# A minibinder on the strands of a DUF1934 protein

Picture a surface built mostly of strands, with hydrophobic and aromatic side chains among polar ones, and loops at its edges. This is the part of a DUF1934 domain-containing protein from Sporosarcina that our 75-residue binder covers, using a strand and two helices.

The target: MGTQNSAVPVKIKLKSAIQHPGQETDVYELETEGTIVEKAGNRYLHYEEEQNRELIKTMIKLNPDDALVMRTGAIRMRLPLELNGRRTGTYANGPLAMDLLVVTKALSVKNEQTTGEFHVHYDMHSEQSLLGTYQLTIHYAEGTL

The starting binder: MPKRKREGFPYIPMTLYLPDSETGEMVDYPWPLYPDDPEDIRLRRYLIRYVKRKMKGAGPENRALLRAALERLEQ

Modelled complex:
């Protein structure tokens, strides 16, 4: 037997709203396919996207109190999202890396039998300045069309 | 290559990972870059070009983080 954990295919609709100091809010939407994997009592959402024709793979630990967003590929990112908490995250792109402070203001995971929703609202800081305010909402549903 | 010590400059929380010229292994390179060091001058110019190139076509999240890095590189 190959894999002990079955990956369940899902359709994903993602909306991200990003407010940067001194700039208008950017809204980003993505529709793609991905998978959900259950392992050790946790659910993980996996999907991919391209930026600059380069692949970015994302994994999200779907936990309503302590979520985690990890991105790999063209960038490397770790965003621990603790509801009403402050956590250290990281960002790297080639030769550049930065520590981030992630202040999570809202976090929810809602599940139905075949669908679900992940929502998070957080601020990202370097130690002394706000880099931006982020809201991410992901709807996922089992299957493809 | 990563032998340089930091001596009293204001610290900006950014880390550089660069390949060792002999082994190719990615190693930490201290921040900040010194204004009078010829290697640091060349490195700063390279990093600014790298960031500007990556900002083109980047999604909003990635672009914002790259802009923050660019500001630190340009003062």
């Amino acid at each position: 037997m190959g894999t002990q954990n079955s990956a369940v295919p899902v359709k994903i609709k993602l909306k991200s709203a990003i407010q940067h100091p001194g700039q208008e809010t950017d809204v980003y939407e993505l529709e793609t396919e991905g998978t959900i994997v259950e392992k050790a009592g946790n659910r993980y959402l996996h999907y991919e996207e391209e930026q600059n024709r380069e692949l970015i793979k994302t994994m999200i630990k779907l936990n309503p109190d302590d979520a985690l967003v990890m991105r790999t590929g063209a960038i490397r990112m770790r965003l621990p999202l603790e509801l009403n908490g402050r956590r250290t995250g990281t960002y790297a792109n080639g030769p550049l890396a930065m520590d981030l402070l992630v202040v999570t203001k809202a976090l929810s995971v809602k599940n139905e039998q075949t669908t679900g929703e992940f929502h998070v609202h957080y601020d990202m800081h370097s130690e002394q300045s706000l880099l931006g305010t982020y809201q991410l909402t992901i709807h996922y549903a089992e299957g493809t069309l | 290559m990563p032998k340089r010590k930091r001596e009293g400059f204001p610290y900006i929380p950014m880390t550089l990972y660069l390949p060792d010229s002999e082994t190719g292994e990615m190693v930490d390179y201290p921040w900040p870059l010194y204004p009078d060091d010829p290697e640091d001058i060349r490195l700063r110019r390279y990093l600014i070009r790298y960031v500007k190139r990556k900002m083109k076509g980047a999604g909003p999240e990635n672009r914002a983080l790259l802009r923050a890095a660019l500001e630190r590189l340009e003062q």

Every structure and outcome here is computed, not measured. We compare each binder mutant with the incumbent, the best design so far, which stays unless outranked.

## Helix 2 on the strands

We begin with P60N + A69K, which ranks far worse. Binder Pro60 rests on target Ile18, Asp26 and Tyr28, while Ala69 grazes target Leu96 and Met98. The mutant cannot be placed reliably, but polar groups plausibly suit these greasy surroundings poorly.

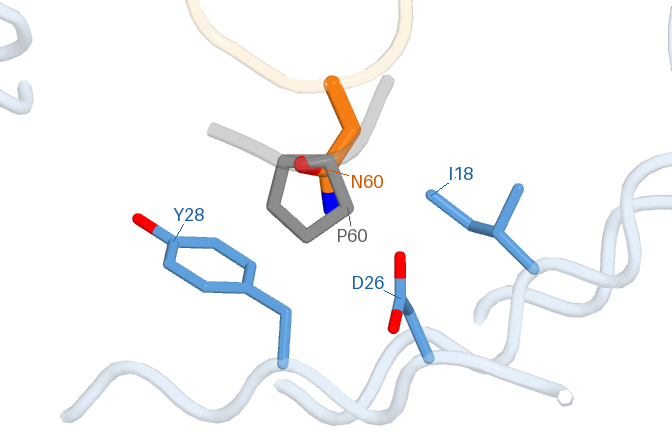
P60N overlaid on the earlier pose beside Ile18, Asp26 and Tyr28, with the old side chain gray, the new one orange and target residues blue. Throughout, dashed lines are the polar contacts of just the one model drawn; the description keeps to bonds found in a majority of the models.

With E61I + N62F + R67L, predicted affinity falls. Binder Glu61 forms a salt bridge with target Arg71, Asn62 hydrogen-bonds to target Gln51 and Tyr91, and Arg67 is peripheral. Hydrophobic replacements cannot make those bonds, though the mutant's pose is uncertain.

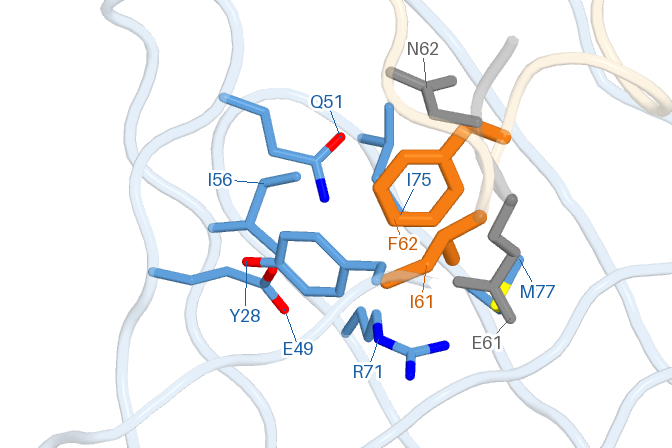
N62F and E61I near target Gln51, Arg71 and Met77.

## Strand 1 and the end of helix 1

M14A + K54Q + A58S underperforms in silico. Binder Met14 lies against target Leu96 and Met98, Lys54 pairs with target Glu54, and Ala58 hardly engages. Lost hydrophobic cover may matter, but we have no dependable pose to check.

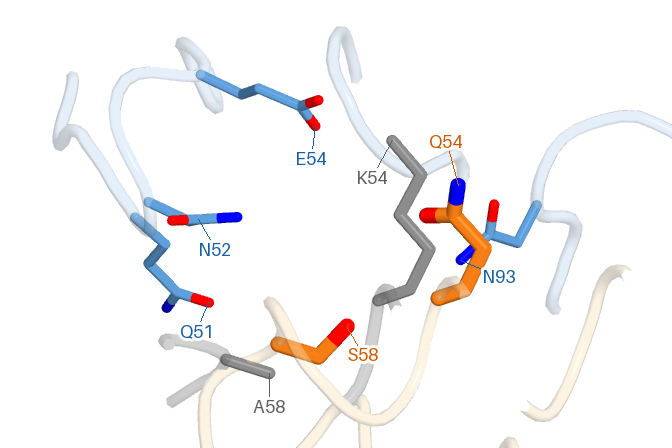
K54Q and A58S near target Gln51, Asn52, Glu54 and Asn93.

Y17R + K54Q + A64E ranks far better and becomes the incumbent. Binder Arg17 keeps the backbone bond to target Pro95 and now leans on that ring, despite target Arg76's like charge nearby. Gln54 gives up the salt bridge to lie against target Asn93, and Glu64 adds a hydrogen bond to target His20. We cannot divide the credit among them.

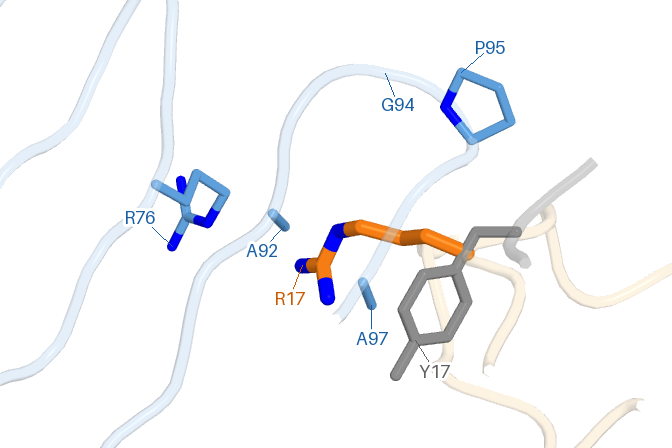
Y17R beside target Arg76, Pro95 and Ala97.

Q54K + E61V ranks about the same. Binder Lys54 recovers its salt bridge to target Glu54, while Val61 loses the one to target Arg71 but touches Met77 and Tyr134. The changes may offset each other, or neither may matter much.

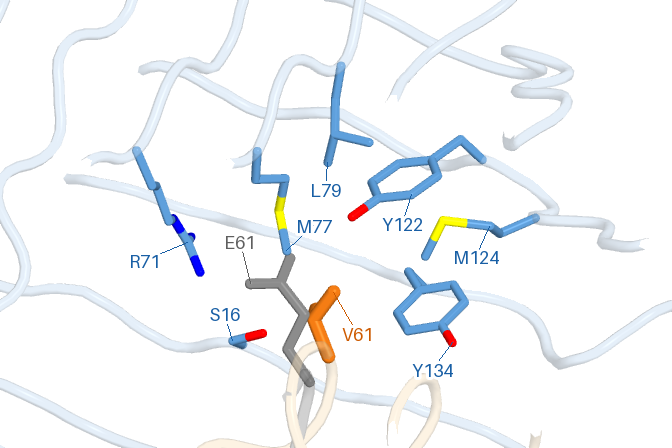
E61V among target Arg71, Met77 and Tyr134.

For D28A + V51A, predicted affinity rises, and we carry both forward. Binder Asp28 only brushes target Ala97, and Ala28 has no lasting contact; position 51 skims target Leu96 before and after. Binder Leu47 and Tyr50 now reach Leu96 while Ala69 loses it, so the helices may be settling differently.

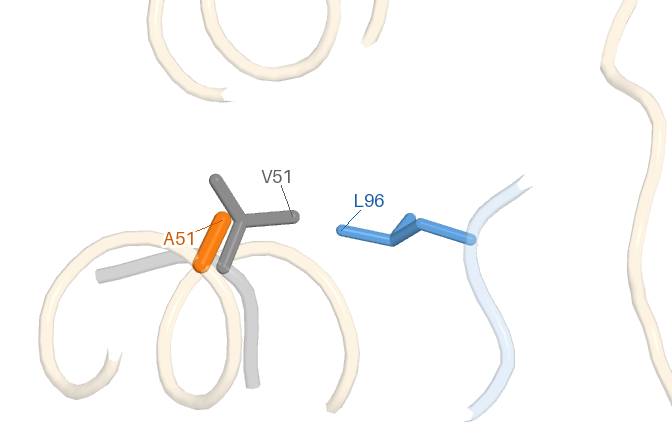
V51A next to target Leu96.

R17E + P60I ranks worse. Binder Glu17 turns the apparent repulsion from target Arg76 into a salt bridge, though it stops leaning on Pro95. Ile60 extends proline's contacts to target Ser16, Ile18 and Val27. These look like gains, and the contacts do not explain the decline.

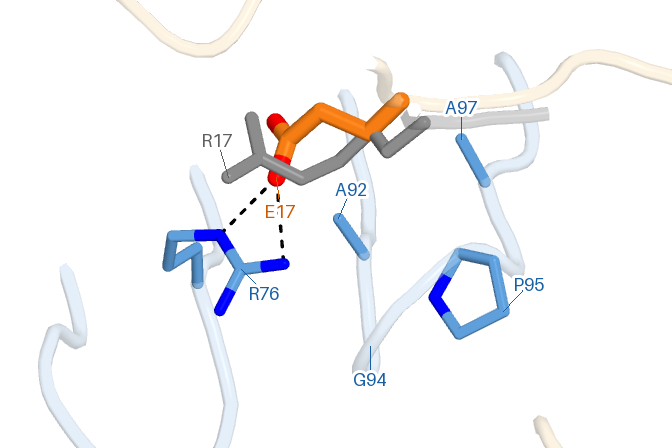
R17E beside target Arg76, Ala92 and Pro95.

## Along the length of helix 2

Q54F + E61T + R72A falls far behind in silico. Binder Phe54 leaves target Asn93 and bonds to Asn52 through the backbone. Thr61 loses target Arg71 and scarcely reaches Met77 or Tyr134. Ala72 gives up arginine's hydrogen bond to target Ser126 and salt bridge to Glu127, so both ends of the helix probably loosen.

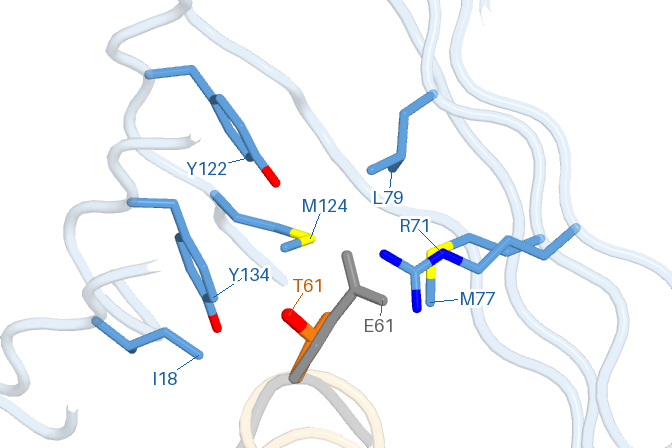
E61T among target Arg71, Met77 and Tyr134.

Predicted affinity drops sharply with L16I + M26Y + R72A. Binder position 16 remains marginal, and Tyr26 newly meets target Gly94, while Tyr50 loses its bond to that glycine's backbone. Ala72 again abandons target Ser126 and Glu127. That shared loss makes it a suspect, although it never appears alone.

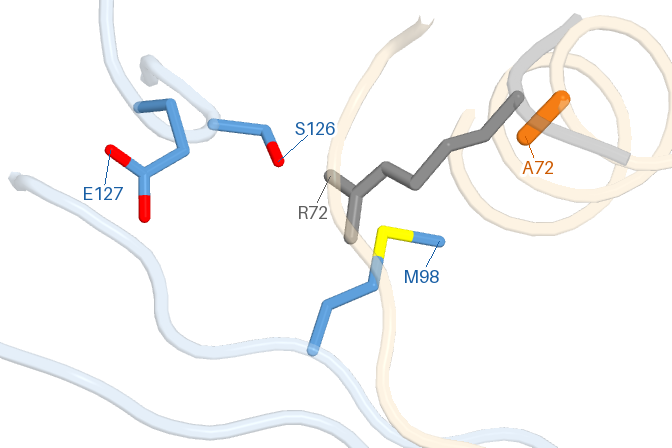
R72A near target Met98, Ser126 and Glu127.

Y46D + L65D ranks far worse, with no trustworthy pose. Binder Tyr46 merely grazes target Pro95, but Leu65 nestles against target Tyr91, Met98 and Leu100. The cost of stripping water from a carboxylate in that hydrophobic patch is the likelier problem.

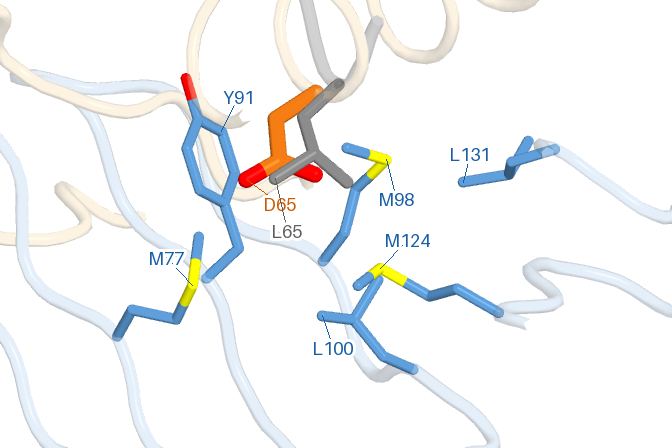
L65D overlaid on the earlier pose among target Tyr91, Met98 and Leu100.

Y46A + K56M + E61F underperforms by a wide margin in silico. Binder Ala46 loses a faint contact, and Met56 gains a backbone bond to target Asn52. Phe61 spreads over target Ile18, Met77, Met124 and Tyr134, without the Arg71 salt bridge. Valine also lacks that bridge, so ring bulk or the loss of binder Tyr46 may be the better explanation.

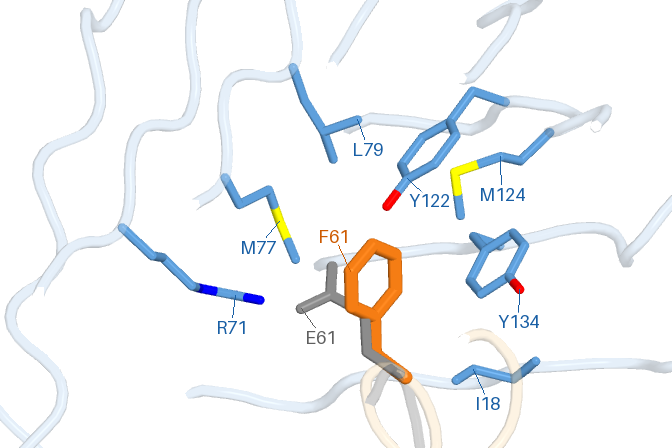
E61F among target Ile18, Arg71, Met77, Met124 and Tyr134.

## The rim of the interface

R17V + G57E ranks worse. Binder Val17 preserves the contacts with target Pro95 and removes the like charge. Glu57 gains a backbone bond to target Asn52, but binder Gly59 loses its bond to target Gln51, and Gln54 leaves Asn93. Replacing a flexible glycine may reshape this loop.

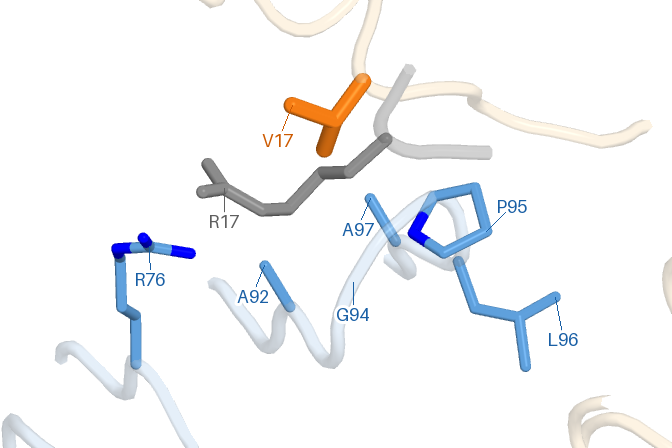
R17V beside target Arg76, Pro95 and Ala97.

P60L + A68M leaves predicted affinity essentially unchanged. Binder Leu60 adds target Ile18 and Val27 to proline's contacts, while Met68 touches the same target Met98 and Leu131 as alanine. Extra bulk here seems tolerated but unrewarded.

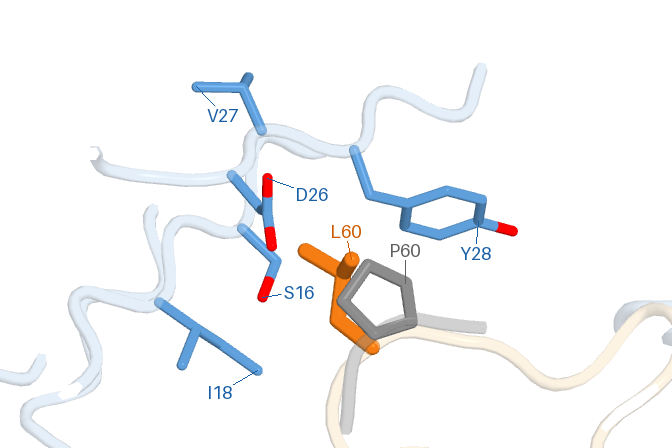
P60L against target Ile18, Asp26, Val27 and Tyr28.

E64R + A69L outperforms the incumbent in silico and replaces it. Binder Glu64 by now makes only glancing contacts, whereas Arg64 lies along target His20 and Leu131 and hydrogen-bonds to the latter's backbone. Leu69 reaches target Tyr91, Leu96 and Met98, a patch alanine hardly meets. Both plausibly help by filling unused space.

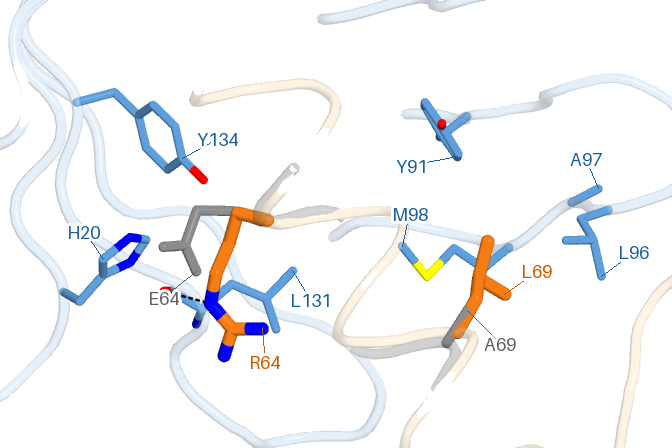
E64R and A69L with target His20, Tyr91, Leu96, Met98 and Leu131.

R64V + R72K ranks level with the incumbent. Binder Val64 still covers target His20 and Leu131 without the hydrogen bond. Lys72 keeps the salt bridge to target Glu127 but loses Ser126 and Met98. Perhaps nonpolar contact at 64 and positive charge at 72 are enough.

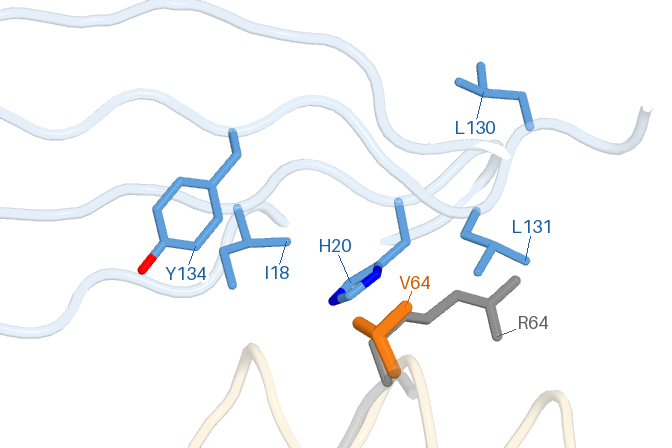
R64V beside target His20 and Leu131.

With M14Q + E61P, predicted affinity falls steeply and the pose becomes uncertain. Binder Met14 now only skims target Leu96, but Glu61 engages target Arg71, Met77, Tyr122 and Tyr134. Proline cannot supply its polar bonds and may distort the helix; losing Met14 could also contribute.

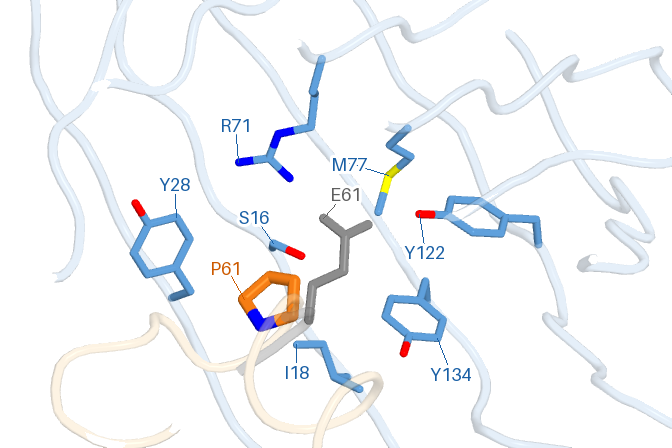
E61P among target Arg71, Met77, Tyr122 and Tyr134.

## The whole interface

The best design carries Y17R + D28A + V51A + K54Q + A64R + A69L. It ranks far better than the start, and its modelled interface is confident.

Its sequence: MPKRKREGFPYIPMTLRLPDSETGEMVAYPWPLYPDDPEDIRLRRYLIRYAKRQMKGAGPENRRLLRALLERLEQ

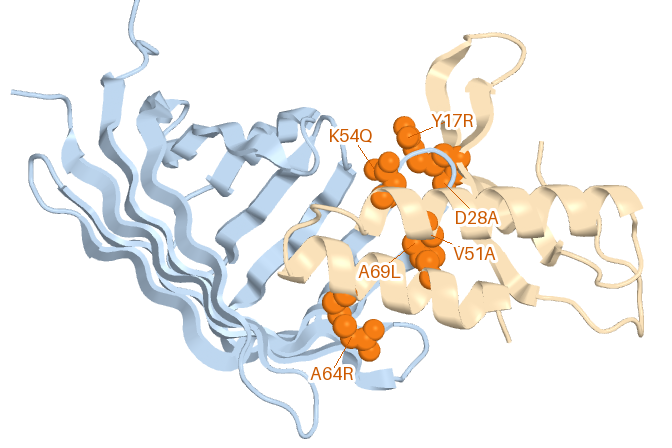
The final complex, with the target pale blue, the binder pale orange and side chains that differ from the start as orange spheres.

So what does this target want? Remembering that every mutation comes with others, the predictions favor leucines at binder positions 65 and 69 over the target's patch around Tyr91 and Met98. Around that core, they favor a positive charge at 72 for target Glu127, arginine or valine at 64 against target Leu131, and proline or leucine at 60. Glu61 and Asn62 suit the target's Arg71, Gln51 and Tyr91, although valine may serve at 61.

At the edge, binder Thr15 and Arg17 pair through the backbone with target Ala97 and Pro95. Binder Leu47, Tyr50 and Gln54 cover the target from Asn93 to Leu96, with alanines favored at binder 28 and 51.

The predictions argue against charge at 65 or 69, alanine at 72, and phenylalanine, threonine or proline at 61. They also favor leaving binder Met14, Tyr46 and Gly57 alone, and give no support for changing Arg17 just because target Arg76 is near.